How does an antibody grip a surface crowded with negative charge? The site on this DsrE/DsrF-like family protein mixes many glutamates with a few hydrophobic side chains, so a binder must accommodate both.

Target: MMGKLFVVATYGADDPNRATLAFLAAKAAKENGDDVELFLMNDAVLLAREGVAKNIQGVGLAPFPELLEILQILEVPILICKPCAEARGMTEEDLVEGAEMSGMYDLAEKAVESSVLSI

Starting antibody Fv: VH: EVQLQQSGPELVKPGASVKVSCKASGYDFTKYRMYWVKQNHGESLEWIAYILTKRGRPFYNQKFQGKATVTLDKSSSTAFMHLNSLTSEDSAVYYCARGRGSLRFWGQGTLVTVSA VL: QAVVTQESALTTSPGETVTLTCRSSTGAVTNRHYVNWVQEKPDHLFSGLIGVLNKKNPGVPARFSGSLTGDKAVLTITGAQTEDEAIYFCALQLIGQVVFGGGTKLTVL

In silico complex, binder last:
Amino acid sequence: MMGKLFVVATYGADDPNRATLAFLAAKAAKENGDDVELFLMNDAVLLAREGVAKNIQGVGLAPFPELLEILQILEVPILICKPCAEARGMTEEDLVEGAEMSGMYDLAEKAVESSVLSI
Amino acid sequence: EVQLQQSGPELVKPGASVKVSCKASGYDFTKYRMYWVKQNHGESLEWIAYILTKRGRPFYNQKFQGKATVTLDKSSSTAFMHLNSLTSEDSAVYYCARGRGSLRFWGQGTLVTVSA
Amino acid sequence: QAVVTQESALTTSPGETVTLTCRSSTGAVTNRHYVNWVQEKPDHLFSGLIGVLNKKNPGVPARFSGSLTGDKAVLTITGAQTEDEAIYFCALQLIGQVVFGGGTKLTVL
């Protein structure tokens, strides 16, 4: 039976382990056959900024740049809190492949339709 | 309807260069990668490169580094592959393909013939 | 440096189930290889059948399925039809690299 998982990430470079674990959880759910979407907010929005992934390394975890590419290959949607991104100087042009700007109404709609994992 | 329309066949002399185009339509050009593939006379396929279409960032098969250069024009939704210093070994049919998780849509192919 | 090996040719008949295989010289083919299956019909008509995690592309007939069996990727055609006569390529997608198999020419008589 296919599930719907909505992964909400709030940590970026400020907690590389939690940033990485959010992406690992999304990868695992997608490989298990579930519908998966990833929503980045707060400092996690920077994980979708071109050039940032290479600087993220958790303790005892797979390299973050490889996980990002895997999610891109698996076509897991990466949704970004637009106000959070704008507050950090990000534009649509700064986003990595597979990422797009979104907002709190989309977050709420998807969350009520899904099992939610917040990291 | 997704379509990839490639430029027409090229007949060129050794040492020349050729630029193959691939015009995409029917989808958001920046949401997918564009792959370039060489089909040799014996039907085999070799991956040449792909380009991330949002920023034009290319990734090459090491075998084709120095031979192929891939670029794009976002305003026209067109990808390009430039082959330099052509030899008879470069005579092949070249394809663009839209991909990321799936190499679903392919162009019609561009025949490049290098003849003295 | 991976070499991806497929049967060079297979022959089947309408209504039969046929399996095409895809092997890697570097070891077992797994979900980490993000296998794709691509069909080439006459006059260089290419289309993708199966994407990563064996996901069938929209519009692909139900008789086509992809799987990982033992050490290899497998494309299965359940109840082959004459229009399935084509060349079938597998492609292994690694980070920053793509390797195509040699292709299997399927004849349906």

All structures and outcomes here are computed, with each verdict coming from modelling and none from an assay. Numbering is sequential along each chain, and residues without a heavy-chain or light-chain label are the target's. Each variant is built on and compared with the current lead, initially the starting design.

Would aspartate in place of heavy-chain Lys31, lysine in place of heavy-chain Leu52 and glutamine in place of light-chain Lys55 help or hurt the interaction?

Prediction: Help, and all three carry forward. In CDR-H2, a leucine that grazes Glu97 becomes a lysine that packs against it and pairs with Glu69. That plausibly offsets lost salt bridges to Glu100, Glu92 and Glu93, though no mutation is tested alone. The glutamine merely brushes Lys30.

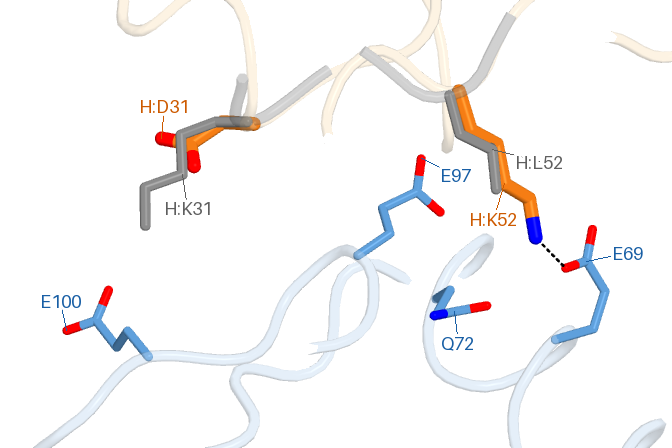
Heavy-chain Leu52 to lysine and Lys31 to aspartate near Glu69, Glu97 and Glu100, with old side chains gray, new ones orange and target residues blue. Each close-up shows one of several predicted models, with close polar atoms joined by dashes; the text goes by what most predictions agree on, which may be fewer bonds.

Is complex formation favoured or disfavoured by serine, alanine, methionine and lysine in place of heavy-chain Tyr32, Tyr50, Lys54 and Arg100, respectively?

Prediction: Strongly disfavoured. The CDR-H3 arginine hydrogen-bonds to the Gln72 backbone and lies against Gln72, Glu75 and Glu97. Lysine keeps only the Glu97 contact, suggesting that charge cannot substitute for arginine's broad tip. The other positions lose some contact too.

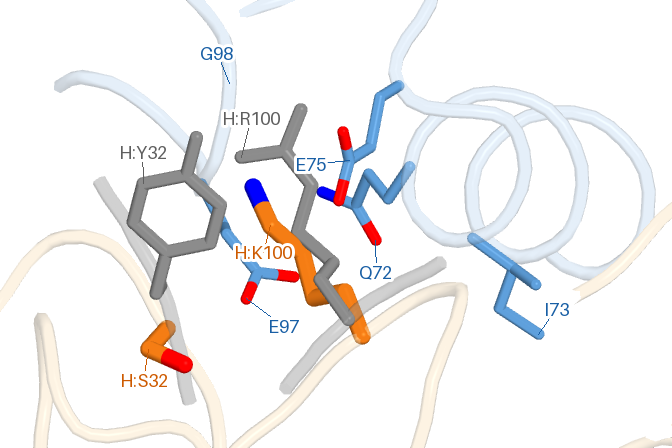
Heavy-chain Arg100 to lysine and Tyr32 to serine near Gln72, Glu75 and Glu97.

Which way does affinity shift with histidine and phenylalanine in place of heavy-chain Tyr32 and Arg55, and isoleucine and tryptophan in place of light-chain Val52 and Leu53?

Prediction: Downward; affinity likely drops. In CDR-L2, isoleucine preserves packing on Leu74, but tryptophan keeps only Glu31 from leucine's contacts with Lys30, Glu31 and Leu74. Phenylalanine packs on Glu50 and Leu95 without arginine's hydrogen bond to the Glu93 backbone. Either loss could contribute.

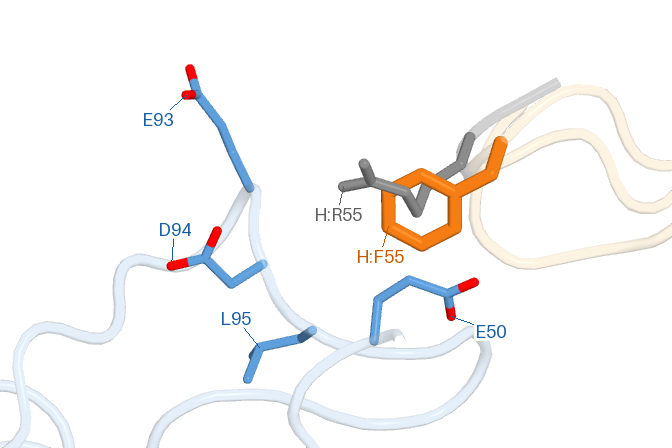
Heavy-chain Arg55 to phenylalanine near Glu50, Glu93 and Leu95.

Can you tell me whether leucine in place of heavy-chain Lys52 and asparagine in place of heavy-chain Arg55 improve or worsen binding?

Prediction: They worsen it. Asparagine hydrogen-bonds to Glu50, but restoring leucine removes the Glu69 salt bridge, and the antibody shifts position. This is consistent with the lysine being useful.

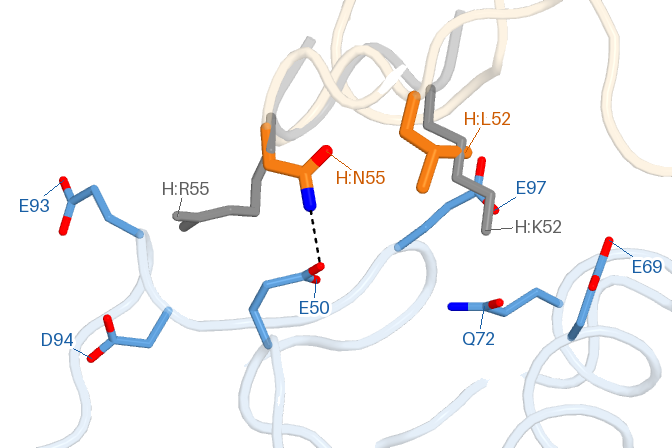
Heavy-chain Arg55 to asparagine and Lys52 to leucine near Glu50, Glu69 and Glu97.

Do isoleucine and proline in place of heavy-chain Lys52 and Arg100, with leucine in place of light-chain Val52, help or hurt?

Prediction: They hurt badly. The model finds no reliable arrangement, so new contacts cannot be read. Removing two positive charges from an acidic interface is a plausible cause, and proline may also distort CDR-H3.

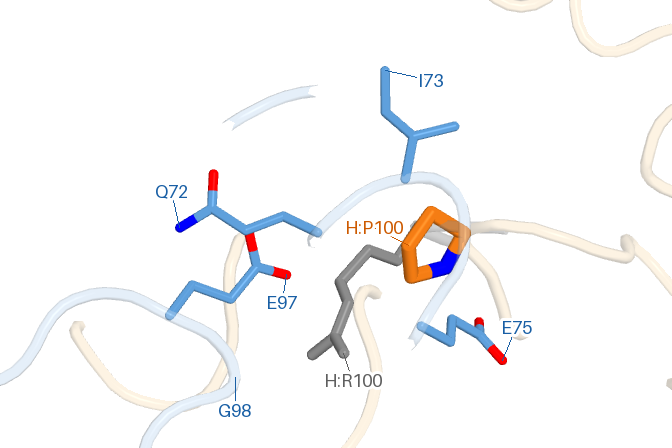
Heavy-chain Arg100 to proline, with Gln72, Glu75 and Glu97.

Would arginine in place of heavy-chain Lys52 and serine in place of heavy-chain Arg100 help or hurt the interaction?

Prediction: Hurt, by a wide margin. The new arginine maintains the Glu69 salt bridge. Serine hydrogen-bonds to Glu97 but gives up Gln72 and Glu75, making the shortened CDR-H3 side chain the likelier cause.

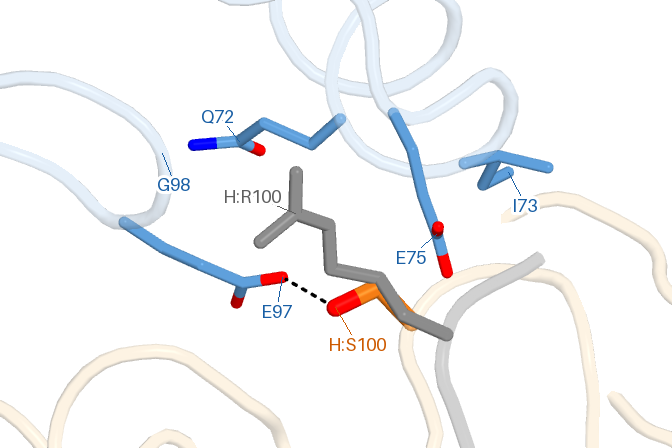
Heavy-chain Arg100 to serine near Gln72, Glu75 and Glu97.

Is complex formation favoured or disfavoured by isoleucine in place of heavy-chain Met34 and valine in place of light-chain Gln93?

Prediction: Favoured, and both join the current lead. Neither new residue, in CDR-H1 or CDR-L3, touches the target steadily. The glutamine's faint contact with Ile73 disappears, as do a few contacts elsewhere, so the interface does not explain the gain.

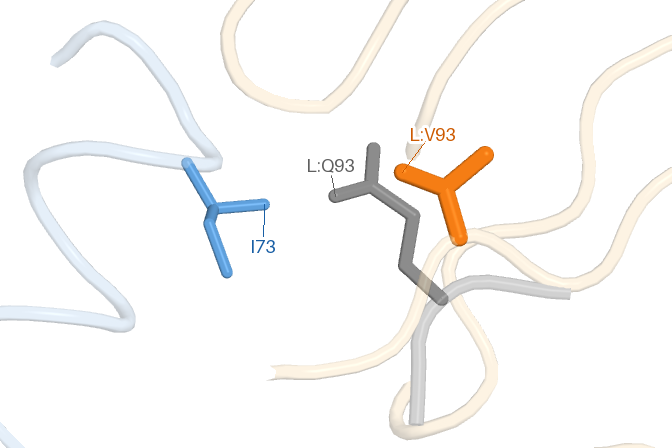
Light-chain Gln93 to valine near Ile73.

Which way does affinity move with asparagine, histidine and leucine in place of heavy-chain Arg33, Tyr50 and Arg55, and arginine in place of light-chain Leu53?

Prediction: Sharply downward. The CDR-H1 arginine bridges both Glu69 and Glu97, whereas asparagine only skims Glu97. Leucine forfeits a salt bridge to Glu50, and the new light-chain arginine reaches the Lys30 backbone but leaves Glu31. Weaker charge pairing probably contributes.

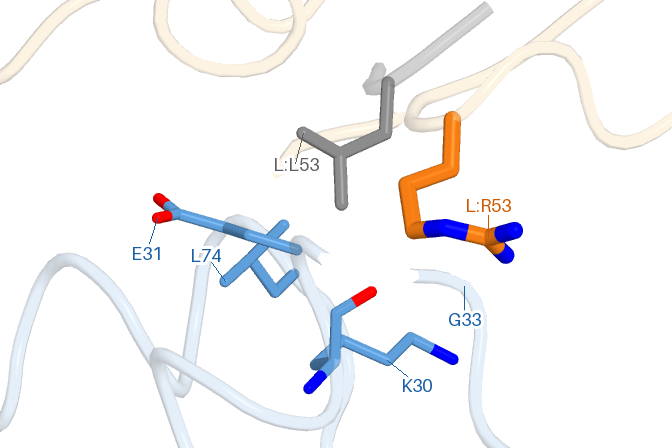
Light-chain Leu53 to arginine near Lys30, Glu31 and Leu74.

Can you tell me whether histidine and isoleucine in place of heavy-chain Thr30 and Arg33, with valine and isoleucine in place of light-chain Tyr34 and Val52, improve or worsen binding?

Prediction: They worsen it greatly. Both salt bridges from heavy-chain Arg33 vanish again, and heavy-chain Arg100 loses its Gln72 hydrogen bond. In CDR-L1, tyrosine covers Ile73 and Leu74, while valine reaches only Ile73. Both charge pairing and hydrophobic cover appear to suffer.

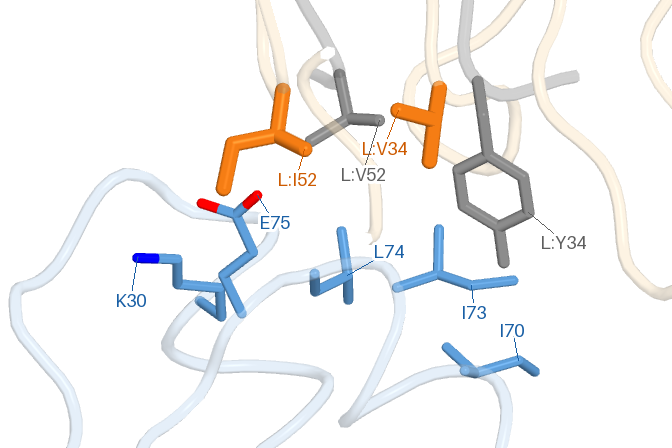
Light-chain Tyr34 to valine and Val52 to isoleucine near Ile73, Leu74 and Glu75.

Do aspartates in place of heavy-chain Arg55 and Arg100, serine in place of heavy-chain Gly101 and phenylalanine in place of light-chain Leu53 help or hurt?

Prediction: They hurt severely, and no dependable complex emerges. The arginines sit against Glu50, Glu75 and Glu97 in the current lead, so reversing both charges may cause repulsion.

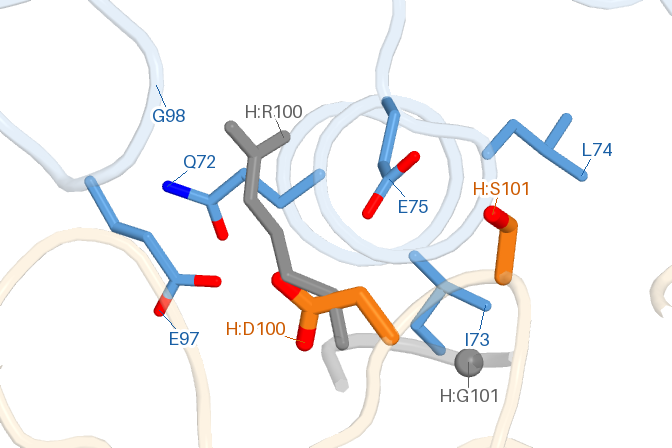
Heavy-chain Arg100 to aspartate and Gly101 to serine, with Ile73, Glu75 and Glu97.

Would tyrosine in place of light-chain Leu53 and methionine in place of light-chain Gln55 help or hurt the interaction?

Prediction: Hurt. Tyrosine adds a hydrogen bond to Glu31, but neither new residue retains contact with Lys30, and light-chain Tyr34 comes off Leu74. The ring may fit this patch less well than leucine.

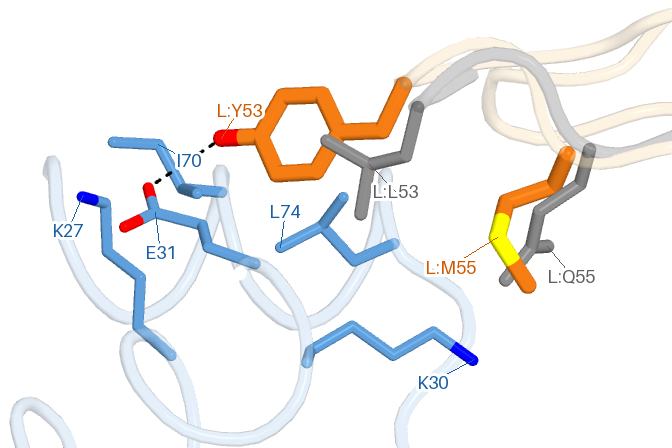
Light-chain Leu53 to tyrosine and Gln55 to methionine near Lys30, Glu31 and Leu74.

Is complex formation favoured or disfavoured by tyrosine and leucine in place of heavy-chain Thr30 and Arg100, with tryptophan in place of light-chain Leu53?

Prediction: Heavily disfavoured. This time tryptophan keeps the Lys30, Glu31 and Leu74 contacts. The new leucine rests on Glu75 and Glu97 without a positive charge or the Gln72 hydrogen bond, again implicating the missing arginine.

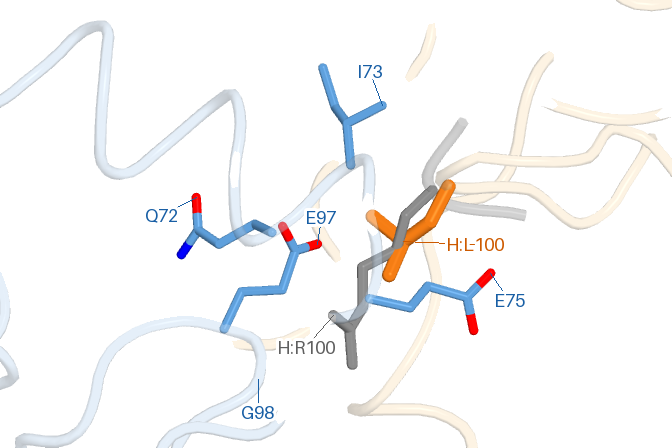
Heavy-chain Arg100 to leucine near Gln72, Glu75 and Glu97.

Which way does affinity shift with lysine, serine and glutamate in place of heavy-chain Tyr32, Arg55 and Arg57, and isoleucine in place of light-chain Asn31?

Prediction: Upward; affinity likely rises, and all four are kept. In CDR-H1, lysine turns a glancing contact with Glu75 into a salt bridge. Isoleucine makes a new contact with Glu31, which also gains a hydrogen bond from light-chain Tyr34. These gains seem to outweigh losing the Glu50 salt bridge and placing a glutamate near that acid. Heavy-chain Arg55 is thus dispensable in this combination.

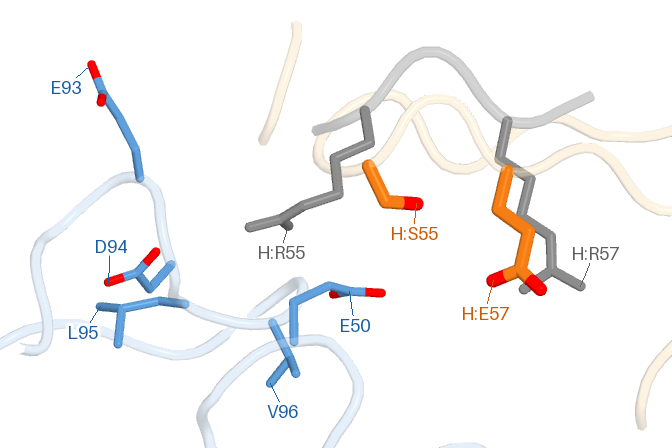
Heavy-chain Arg55 to serine and Arg57 to glutamate near Glu50, Glu93 and Leu95.

Can you tell me whether arginine in place of heavy-chain Lys52 and histidine in place of heavy-chain Gly101 improve or worsen binding?

Prediction: They worsen it. The Glu69 salt bridge survives, and CDR-H3 gains contacts with Glu75. However, glycine's backbone hydrogen bond to Ile73 goes, as does packing there by light-chain Tyr34, so histidine may be crowding the loop away from Ile73.

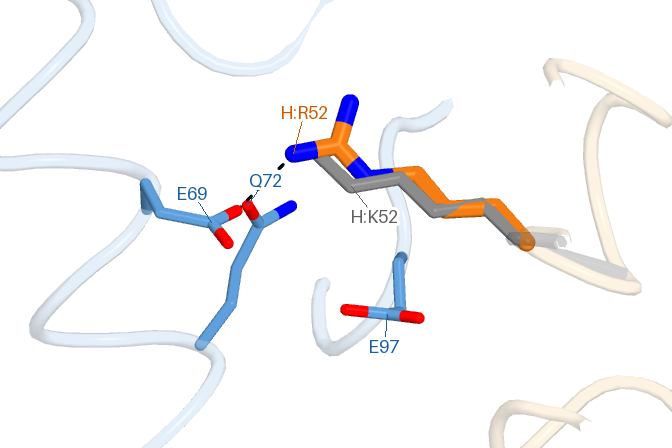
Heavy-chain Lys52 to arginine near Glu69, Gln72 and Glu97.

The best design overall is the variant that introduces heavy-chain Lys32. It has a confidently modelled interface and is predicted to bind far better than the starting antibody.

Final design: VH: EVQLQQSGPELVKPGASVKVSCKASGYDFTDKRIYWVKQNHGESLEWIAYIKTKSGEPFYNQKFQGKATVTLDKSSSTAFMHLNSLTSEDSAVYYCARGRGSLRFWGQGTLVTVSA VL: QAVVTQESALTTSPGETVTLTCRSSTGAVTIRHYVNWVQEKPDHLFSGLIGVLNQKNPGVPARFSGSLTGDKAVLTITGAQTEDEAIYFCALVLIGQVVFGGGTKLTVL

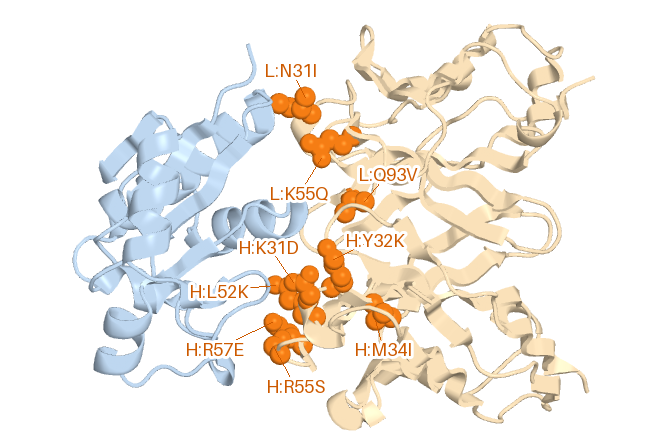
The whole final complex, with the target pale blue, the binder pale orange and side chains that differ from the start as orange spheres.

What does this target want from a binder? The predictions favour well-placed positive charges on the heavy chain: Arg33 between Glu69 and Glu97, Lys52 on Glu69, Lys32 on Glu75, and Arg100 against Gln72, Glu75 and Glu97. Heavy-chain Gly101 lets the backbone meet Ile73. On the light chain, they favour aromatic Tyr34 and aliphatic Val52, Leu53 and Ile95 over the patch formed by Ile70, Ile73 and Leu74, with Ile31 against the target's Glu31.

Because mutations come in groups, these preferences are inferences. The predictions argue most strongly against replacing heavy-chain Arg33 or Arg100, and also against a ring or charge in place of light-chain Leu53. Not every acid needs a partner: the final design does without salt bridges to Glu50, Glu92, Glu93 and Glu100.